# A nanobody against the exodeoxyribonuclease 7 small subunit

The starting design is a nanobody (VHH) modelled across a largely helical face of the exodeoxyribonuclease 7 small subunit from Chloracidobacterium, and against the target's N-terminal tail. All structures here are predictions, and effects on binding are judged from how those models score, not from measurement.

Target sequence: MPTPKAPESLTYEAALAELEQIVQQMEDGQLPLEAALDLFERGMMLARHCRDRLLAAEQRIEIILKSADGSVITAPFAPTGDDADNE

Starting nanobody: QVQLQESGGGLVQAGGSLRLSCAASGSLDNVVNAGWYRQAPGKQREFVAISLPRSTDYAGSVKGRFTISRDNAKNTVYLQMNSLEPEDTAVYYCNVWADGREYWGQGTQVTVSA

A model of the two together, with the target as the first chain:
Amino acid sequence: MPTPKAPESLTYEAALAELEQIVQQMEDGQLPLEAALDLFERGMMLARHCRDRLLAAEQRIEIILKSADGSVITAPFAPTGDDADNE
Amino acid sequence: QVQLQESGGGLVQAGGSLRLSCAASGSLDNVVNAGWYRQAPGKQREFVAISLPRSTDYAGSVKGRFTISRDNAKNTVYLQMNSLEPEDTAVYYCNVWADGREYWGQGTQVTVSA
């Protein structure tokens, strides 16, 4: 059977599908702790990849929407508000 | 639709060896993990071995005797079982998580006689 693909090589949709799969596998409780930790680490890398792809899409939208006065229109695109802007 | 088929089970004397194979009947692209579980009569199904993205792991009762491996060219995962004991008698199931889905095989019987 083929080995896992590197997370950074996946499309957003494939990375999200795998992340959801990993979460389901961890919820089923059939794995020993060390195996669950290996999958958790991969899940974190997939989540970061998904976030990076969304941030890149948001930046592309901001560039397109830039006004003549140079102001930038930004909006949160992530469904949970998990962005880097901390107040 | 992808199906998993286990093979290599059978009857063996204690101390003997078997190699189980689990072959996928279709194309799998991103196989996150593949593993083996077993269920003895009157017991719950239990974890045996798993091939993870960065590691392998084993149940304590089989560590050092069993080895899991993948063969990309044959689209197969193996369980090499050495120094078999009567307590290893069970139906062995292949489990694969790939391409956003979970797959299970139908199981193969392993019987270890004293």
């Amino acid at each position: 059977m083929p080995t896992p693909k590197a997370p950074e090589s996946l499309t957003y949709e494939a990375a999200l599908a795998e992340l959801e799969q990993i979460v389901q596998q961890m919820e089923d409780g059939q794995l020993p702790l060390e195996a669950a930790l290996d999958l958790f680490e991969r899940g974190m890398m997939l989540a970061r990849h998904c976030r990076d792809r969304l941030l890149a899409a948001e930046q592309r939208i901001e560039i397109i929407l830039k006004s003549a006065d140079g102001s930038v229109i930004t909006a949160p695109f992530a469904p949970t508000g998990d962005d880097a802007d901390n107040e | 639709q992808v199906q998993l088929q286990e093979s290599g089970g059978g009857l063996v004397q204690a101390g003997g060896s078997l190699r189980l194979s689990c072959a996928a009947s279709g194309s799998l692209d991103n196989v996150v993990n593949a593993g083996w579980y077993r269920q003895a009569p009157g017991k719950q199904r239990e974890f045996v071995a798993i091939s993870l993205p960065r590691s392998t792991d084993y149940a304590g009762s089989v560590k050092g005797r069993f080895t899991i491996s993948r063969d990309n060219a044959k689209n197969t995962v193996y369980l090499q079982m050495n120094s078999l004991e009567p307590e290893d008698t069970a139906v062995y199931y292949c489990n694969v998580w790939a391409d956003g889905r979970e797959y299970w095989g139908q199981g193969t019987q392993v019987t270890v006689s004293a």

Numbering runs sequentially along each chain, without an antibody scheme. The nanobody's CDR1 meets the target's tail (M1, P2, K5) and helical residues E18 and Q25. CDR2 lies against the target's A35, D38, L39 and R42, while CDR3 covers Q21, Q24 and Q25. Framework residues R70, D71, N72 and T76 hold the tip of the tail, partly through backbone hydrogen bonds.

Each variant is built on the best design so far, called the template, and compared with it. Replacements are always in the nanobody.

## The three loops, from the tail to the helices

D29→Y + W97→L scores about level with the template, which stays. In CDR1, D29 forms a salt bridge with the target's K5, whereas tyrosine only grazes P2 and T3. In CDR3, leucine keeps tryptophan's contacts with the target's Q21 and Q25 and trades Q24 for I22. Neither the salt bridge nor the large ring appears indispensable, although gains and losses could be cancelling.

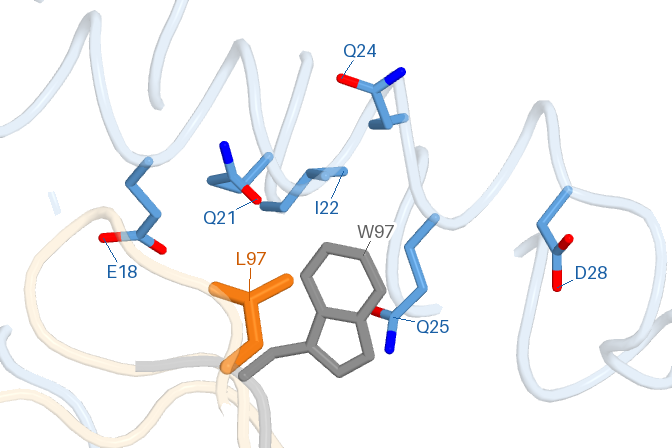
W97→L near target Q21, I22, Q24 and Q25, with the old side chain gray, the new one orange and the target's residues blue. Throughout, dashed lines are the polar contacts of just the one model drawn; some don't hold up in repeat predictions, and the text doesn't count them.

V31→I + S55→N + W97→Q ranks far worse. In the template, V31 touches the target's M1 and P2, S55 hydrogen-bonds to D38, and W97 covers the glutamines. The variant cannot be placed reliably, so its contacts are unknown. Since leucine was tolerated at 97, losing nonpolar surface there is one possible cause.

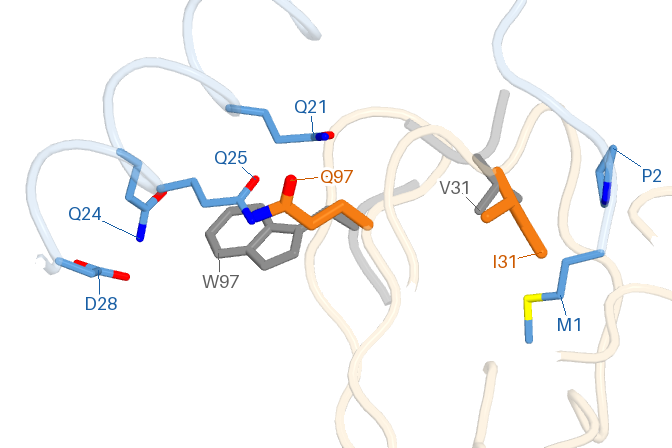
W97→Q and V31→I laid onto the template's pose, near target M1, P2, Q21, Q24 and Q25.

D29→F + N33→D + P53→S brings a predicted loss. It removes the salt bridge to the target's K5, puts a charge on the group that hydrogen-bonds to Q25, and replaces a proline lying against P4, L39 and R42. With no dependable model of the complex, the causes cannot be separated.

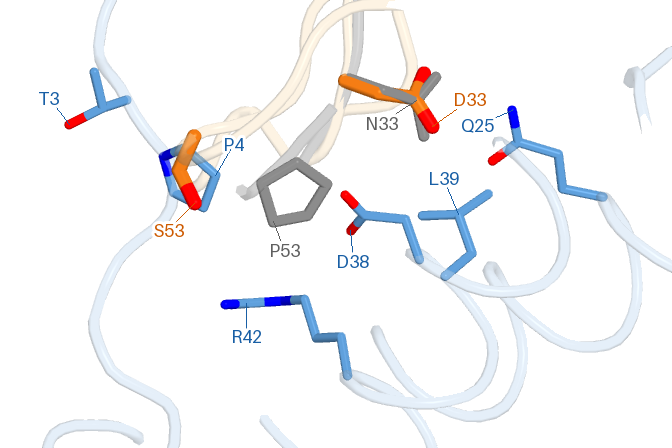
P53→S and N33→D overlaid on the template's pose, near target P4, Q25, L39 and R42.

For N30→S + A98→G, the predicted effect is strongly negative. N30 hydrogen-bonds to both the backbone of the target's K5 and E18, linking tail and helix, while A98 hardly reaches Q21. Serine may be too short for that link, and glycine may loosen CDR3, but the pose is too uncertain to tell.

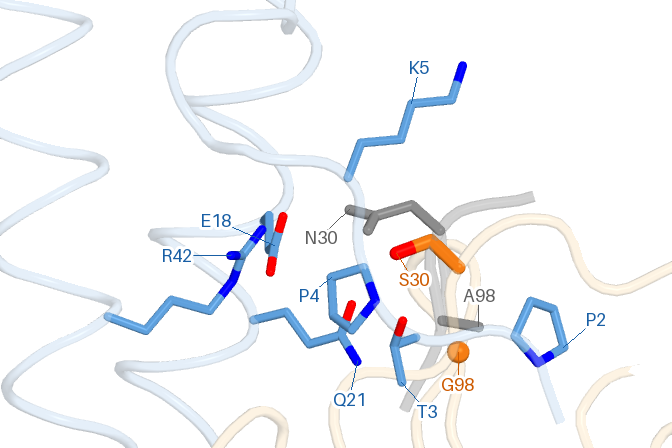
N30→S and A98→G with target K5, E18 and Q21.

L28→I + G100→R scores far below the template. L28 rests against the target's M1, and the backbone of G100 hydrogen-bonds to Q21. No convincing pose emerges. Glycine allows backbone turns that arginine adopts less easily, though branching at 28 could also be responsible.

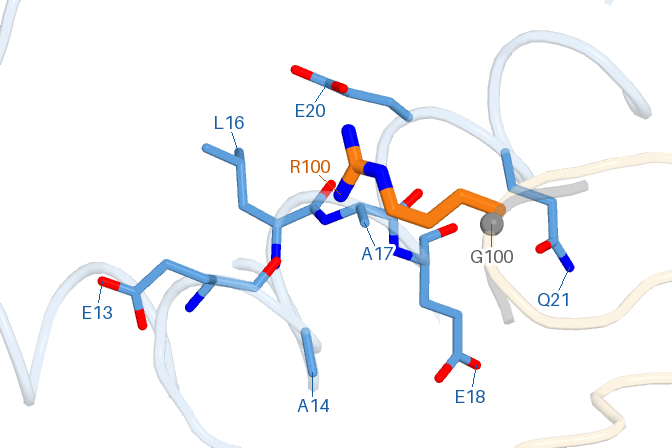
G100→R superposed on the template's pose, near target A17, E18, E20 and Q21.

L28→Y + N30→L + D57→I ranks worse, again without a trustworthy pose. It enlarges the residue touching the target's M1 and removes a negative charge near E34. Leucine also lacks the amide with which N30 bonds to the target's K5 and E18, a plausible cost.

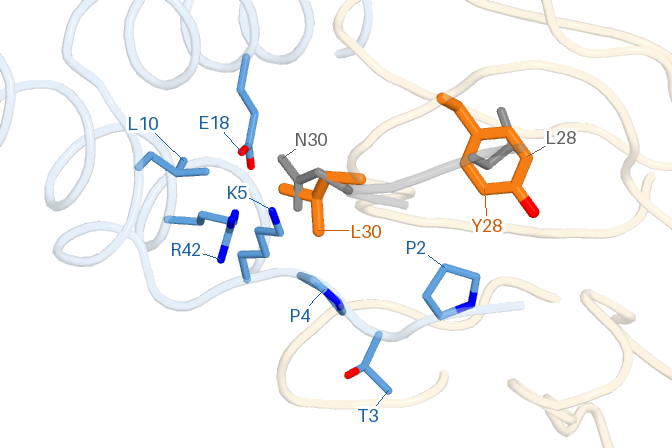
N30→L and L28→Y laid onto the template's pose, near target P2, K5 and E18.

N33→S + S55→Y + W97→T gives a large predicted loss. The original residues meet the target's Q25, D38 and glutamine cluster, respectively, and their replacements cannot be located with confidence. Tyrosine may crowd position 55, and threonine offers much less surface than tryptophan.

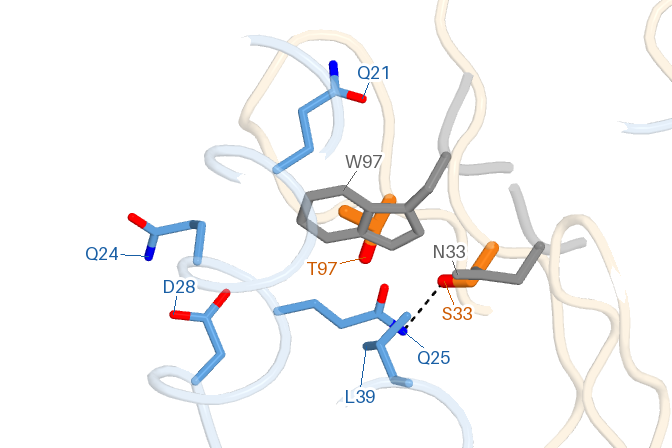
W97→T and N33→S with target Q21, Q24 and Q25.

## CDR1 and CDR2 around L39 and R42

D29→S + V32→L + P53→E scores above the template and replaces it. V32 touched only the target's E18, but the longer leucine also reaches I22 and L39, a nonpolar patch spanning two helices. E53 keeps proline's contact with the target's P4, gives up L39, and forms a salt bridge with R42. S29 loses the salt bridge to K5. The added nonpolar contact and new charge pair probably outweigh that loss, though neither is tested alone.

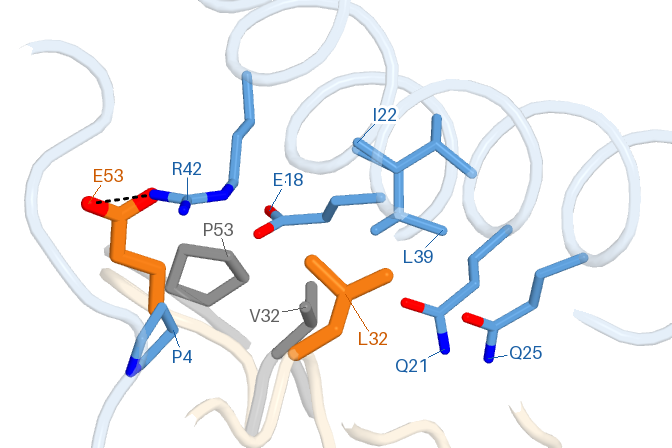
V32→L and P53→E with target P4, E18, I22, L39 and R42.

With S29→N + V32's successor changed as L32→I, the design ranks far worse and has no reliable pose. S29 only brushes the target's P2 and K5, whereas L32 lies against E18, I22 and L39. Isoleucine branches nearer the backbone and may fit that patch poorly, but asparagine at 29 cannot be ruled out.

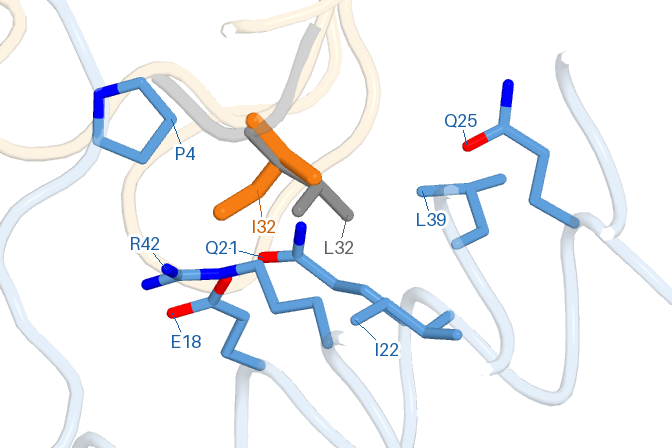
L32→I with target E18, I22 and L39.

## The D38 face and the tip of the tail

D57→Y + Y58→F yields a predicted gain and becomes the template. In CDR2, D57 touched the target's P32 and placed a negative charge near E34. Tyrosine removes that repulsion, lies along E34, A35 and D38, and hydrogen-bonds to D38, although the nanobody's L52 loses contact with A35 and L39. Position 58 goes from no steady contact to a glancing one with the target's P32, so Y57 is the likelier contributor.

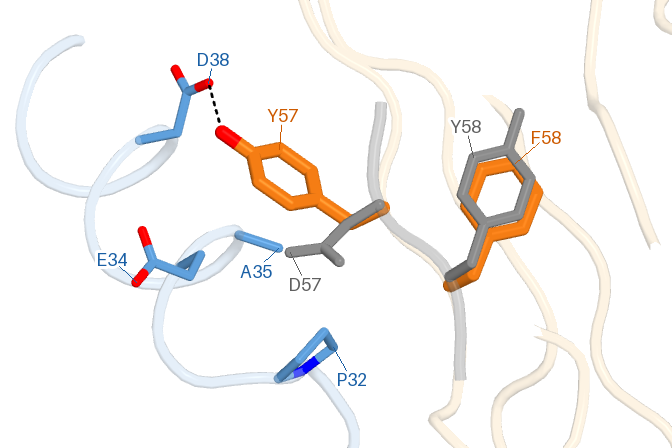
D57→Y and Y58→F with target P32, E34, A35 and D38.

L28→F + T56→N ranks better and is carried forward. By now L28 only skims the target's M1 and P2. Phenylalanine settles against M1, whose flexible, nonpolar side chain suits an aromatic partner. Position 56 has no steady contact before or after. Elsewhere, S29 gains a backbone hydrogen bond to the target's K5, and S55 loses its bond to D38. The contacts point to F28, without excluding an indirect effect of N56.

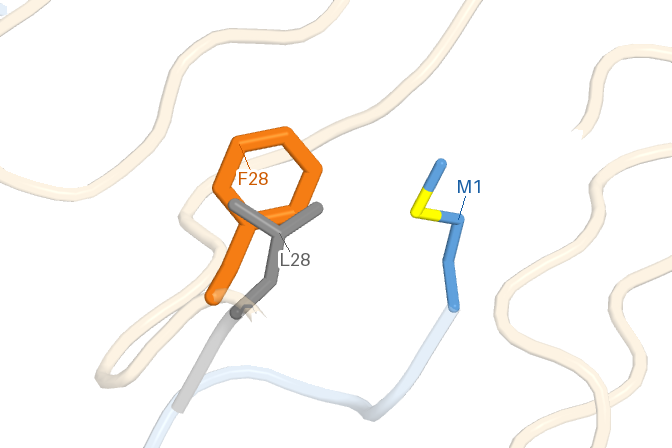
L28→F with target M1.

## The CDR3 edge

R101→N + E102→Q leaves the predicted binding essentially unchanged, and the template is kept. Position 101 bonds to the target's Q21 through its backbone, so asparagine serves as arginine did. Q102 removes a like charge near the target's D28 but makes no steady contact, suggesting that this repulsion costs little.

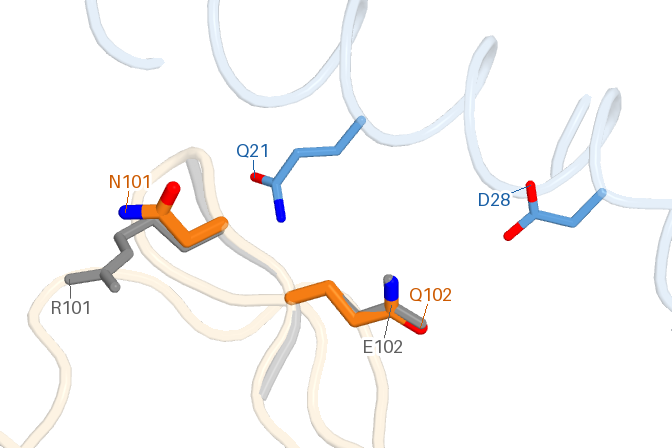
R101→N and E102→Q with target Q21 and D28.

## CDR1 and position 55

The predicted effect of N30→Y + L32→S is strongly negative. Tyrosine loses the bond to the backbone of the target's K5, but touches P4, K5, L10 and E18 and hydrogen-bonds to E18 and R42. Serine stays against E18 and bonds to Q21, yet abandons I22 and L39. The nanobody's F28 also loses M1. New polar contacts apparently do not make up for the lost nonpolar ones and the disturbed hold on the tail.

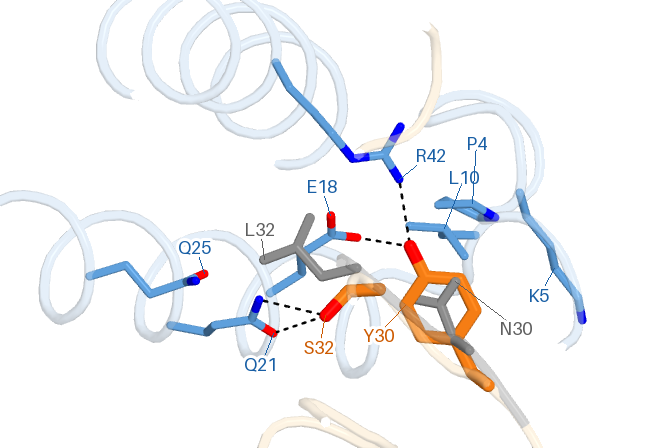
N30→Y and L32→S with target P4, K5, L10, E18, Q21 and R42.

S55→G + E102→Q ranks alongside the template and is not adopted. Serine and glycine both make only marginal contact with the target's D38, while the nanobody's R54 picks up contact with it. Removing the charge near the target's D28 again brings no evident benefit.

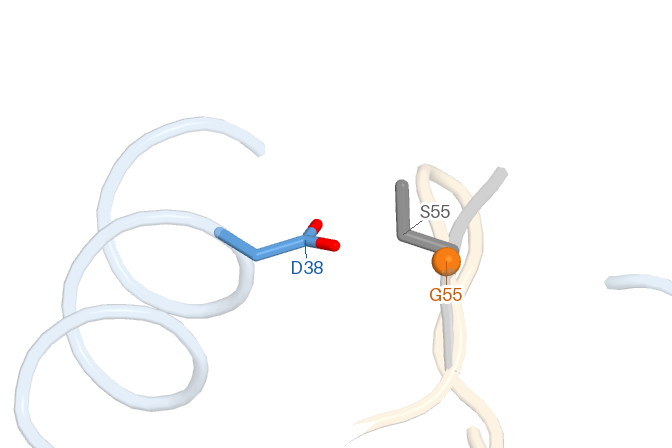
S55→G with target D38.

V31→L + S55→D scores below the template. Leucine adds the target's M1 to valine's contact with P2, but F28 loses M1, and L32 shifts from L39 to R42. Aspartate, like serine, only grazes D38, but brings a like charge toward it. Either the rearranged CDR1 or that charge could explain the result.

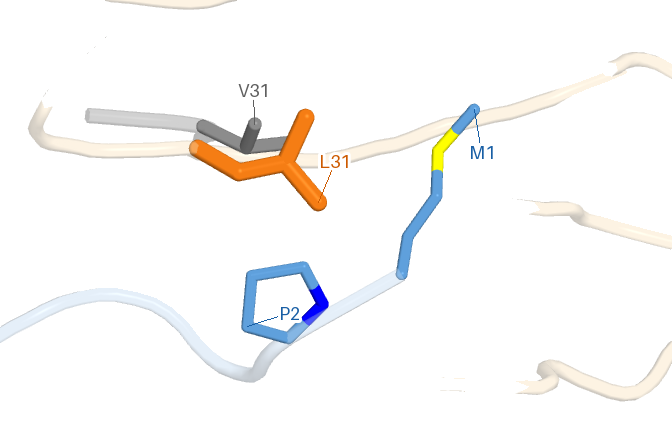
V31→L with target M1 and P2.

N33→S + S55→G produces neither a predicted gain nor a loss, so the template stands. Serine preserves asparagine's hydrogen bond to the target's Q25, and glycine again just brushes D38. This suggests that the earlier loss involving S33 owed more to Y55 or T97.

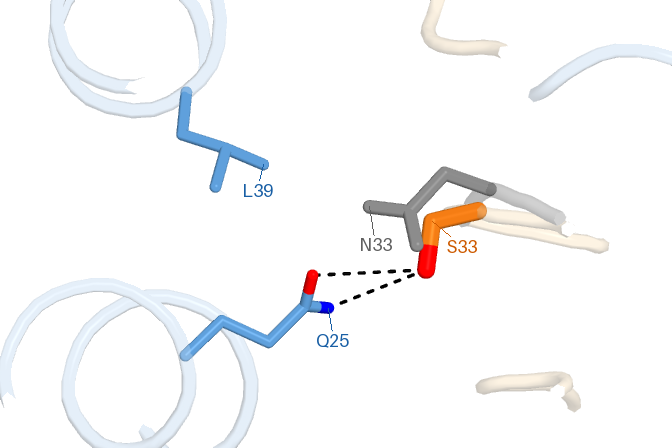
N33→S with target Q25 and L39.

## What the target wants

The best design carries L28→F + D29→S + V32→L + P53→E + T56→N + D57→Y + Y58→F. It ranks far better than the start, and its predicted interface is moderately confident.

Final nanobody: QVQLQESGGGLVQAGGSLRLSCAASGSFSNVLNAGWYRQAPGKQREFVAISLERSNYFAGSVKGRFTISRDNAKNTVYLQMNSLEPEDTAVYYCNVWADGREYWGQGTQVTVSA

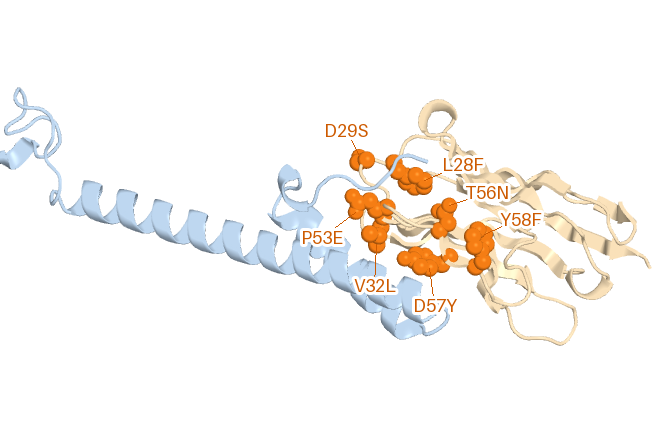
The final complex, with the target pale blue, the nanobody pale orange and side chains that differ from the start as orange spheres.

The predictions favor leucine at nanobody position 32 to reach the target's I22 and L39, glutamate at 53 to pair with R42, tyrosine at 57 along E34, A35 and D38, and phenylalanine at 28 against M1. Each arrived with other replacements, so individual credit is inferred.

They also favor keeping N30 between the target's K5 and E18, valine at 31 beside P2, a small neutral hydrogen-bonding residue at 33 facing Q25, and a sizeable nonpolar side chain at 97 over Q21 and Q25. The G100 backbone bond to Q21 and the framework's hold on the tail are present in the final model. Positions 101 and 102 tolerate the neutral amides tried.

Replacements to avoid, each seen only in combinations that ranked worse, are isoleucine or serine at 32, serine, leucine or tyrosine at 30, polar residues at 97, arginine at 100, and anything larger than serine or acidic at 55 beside the target's D38.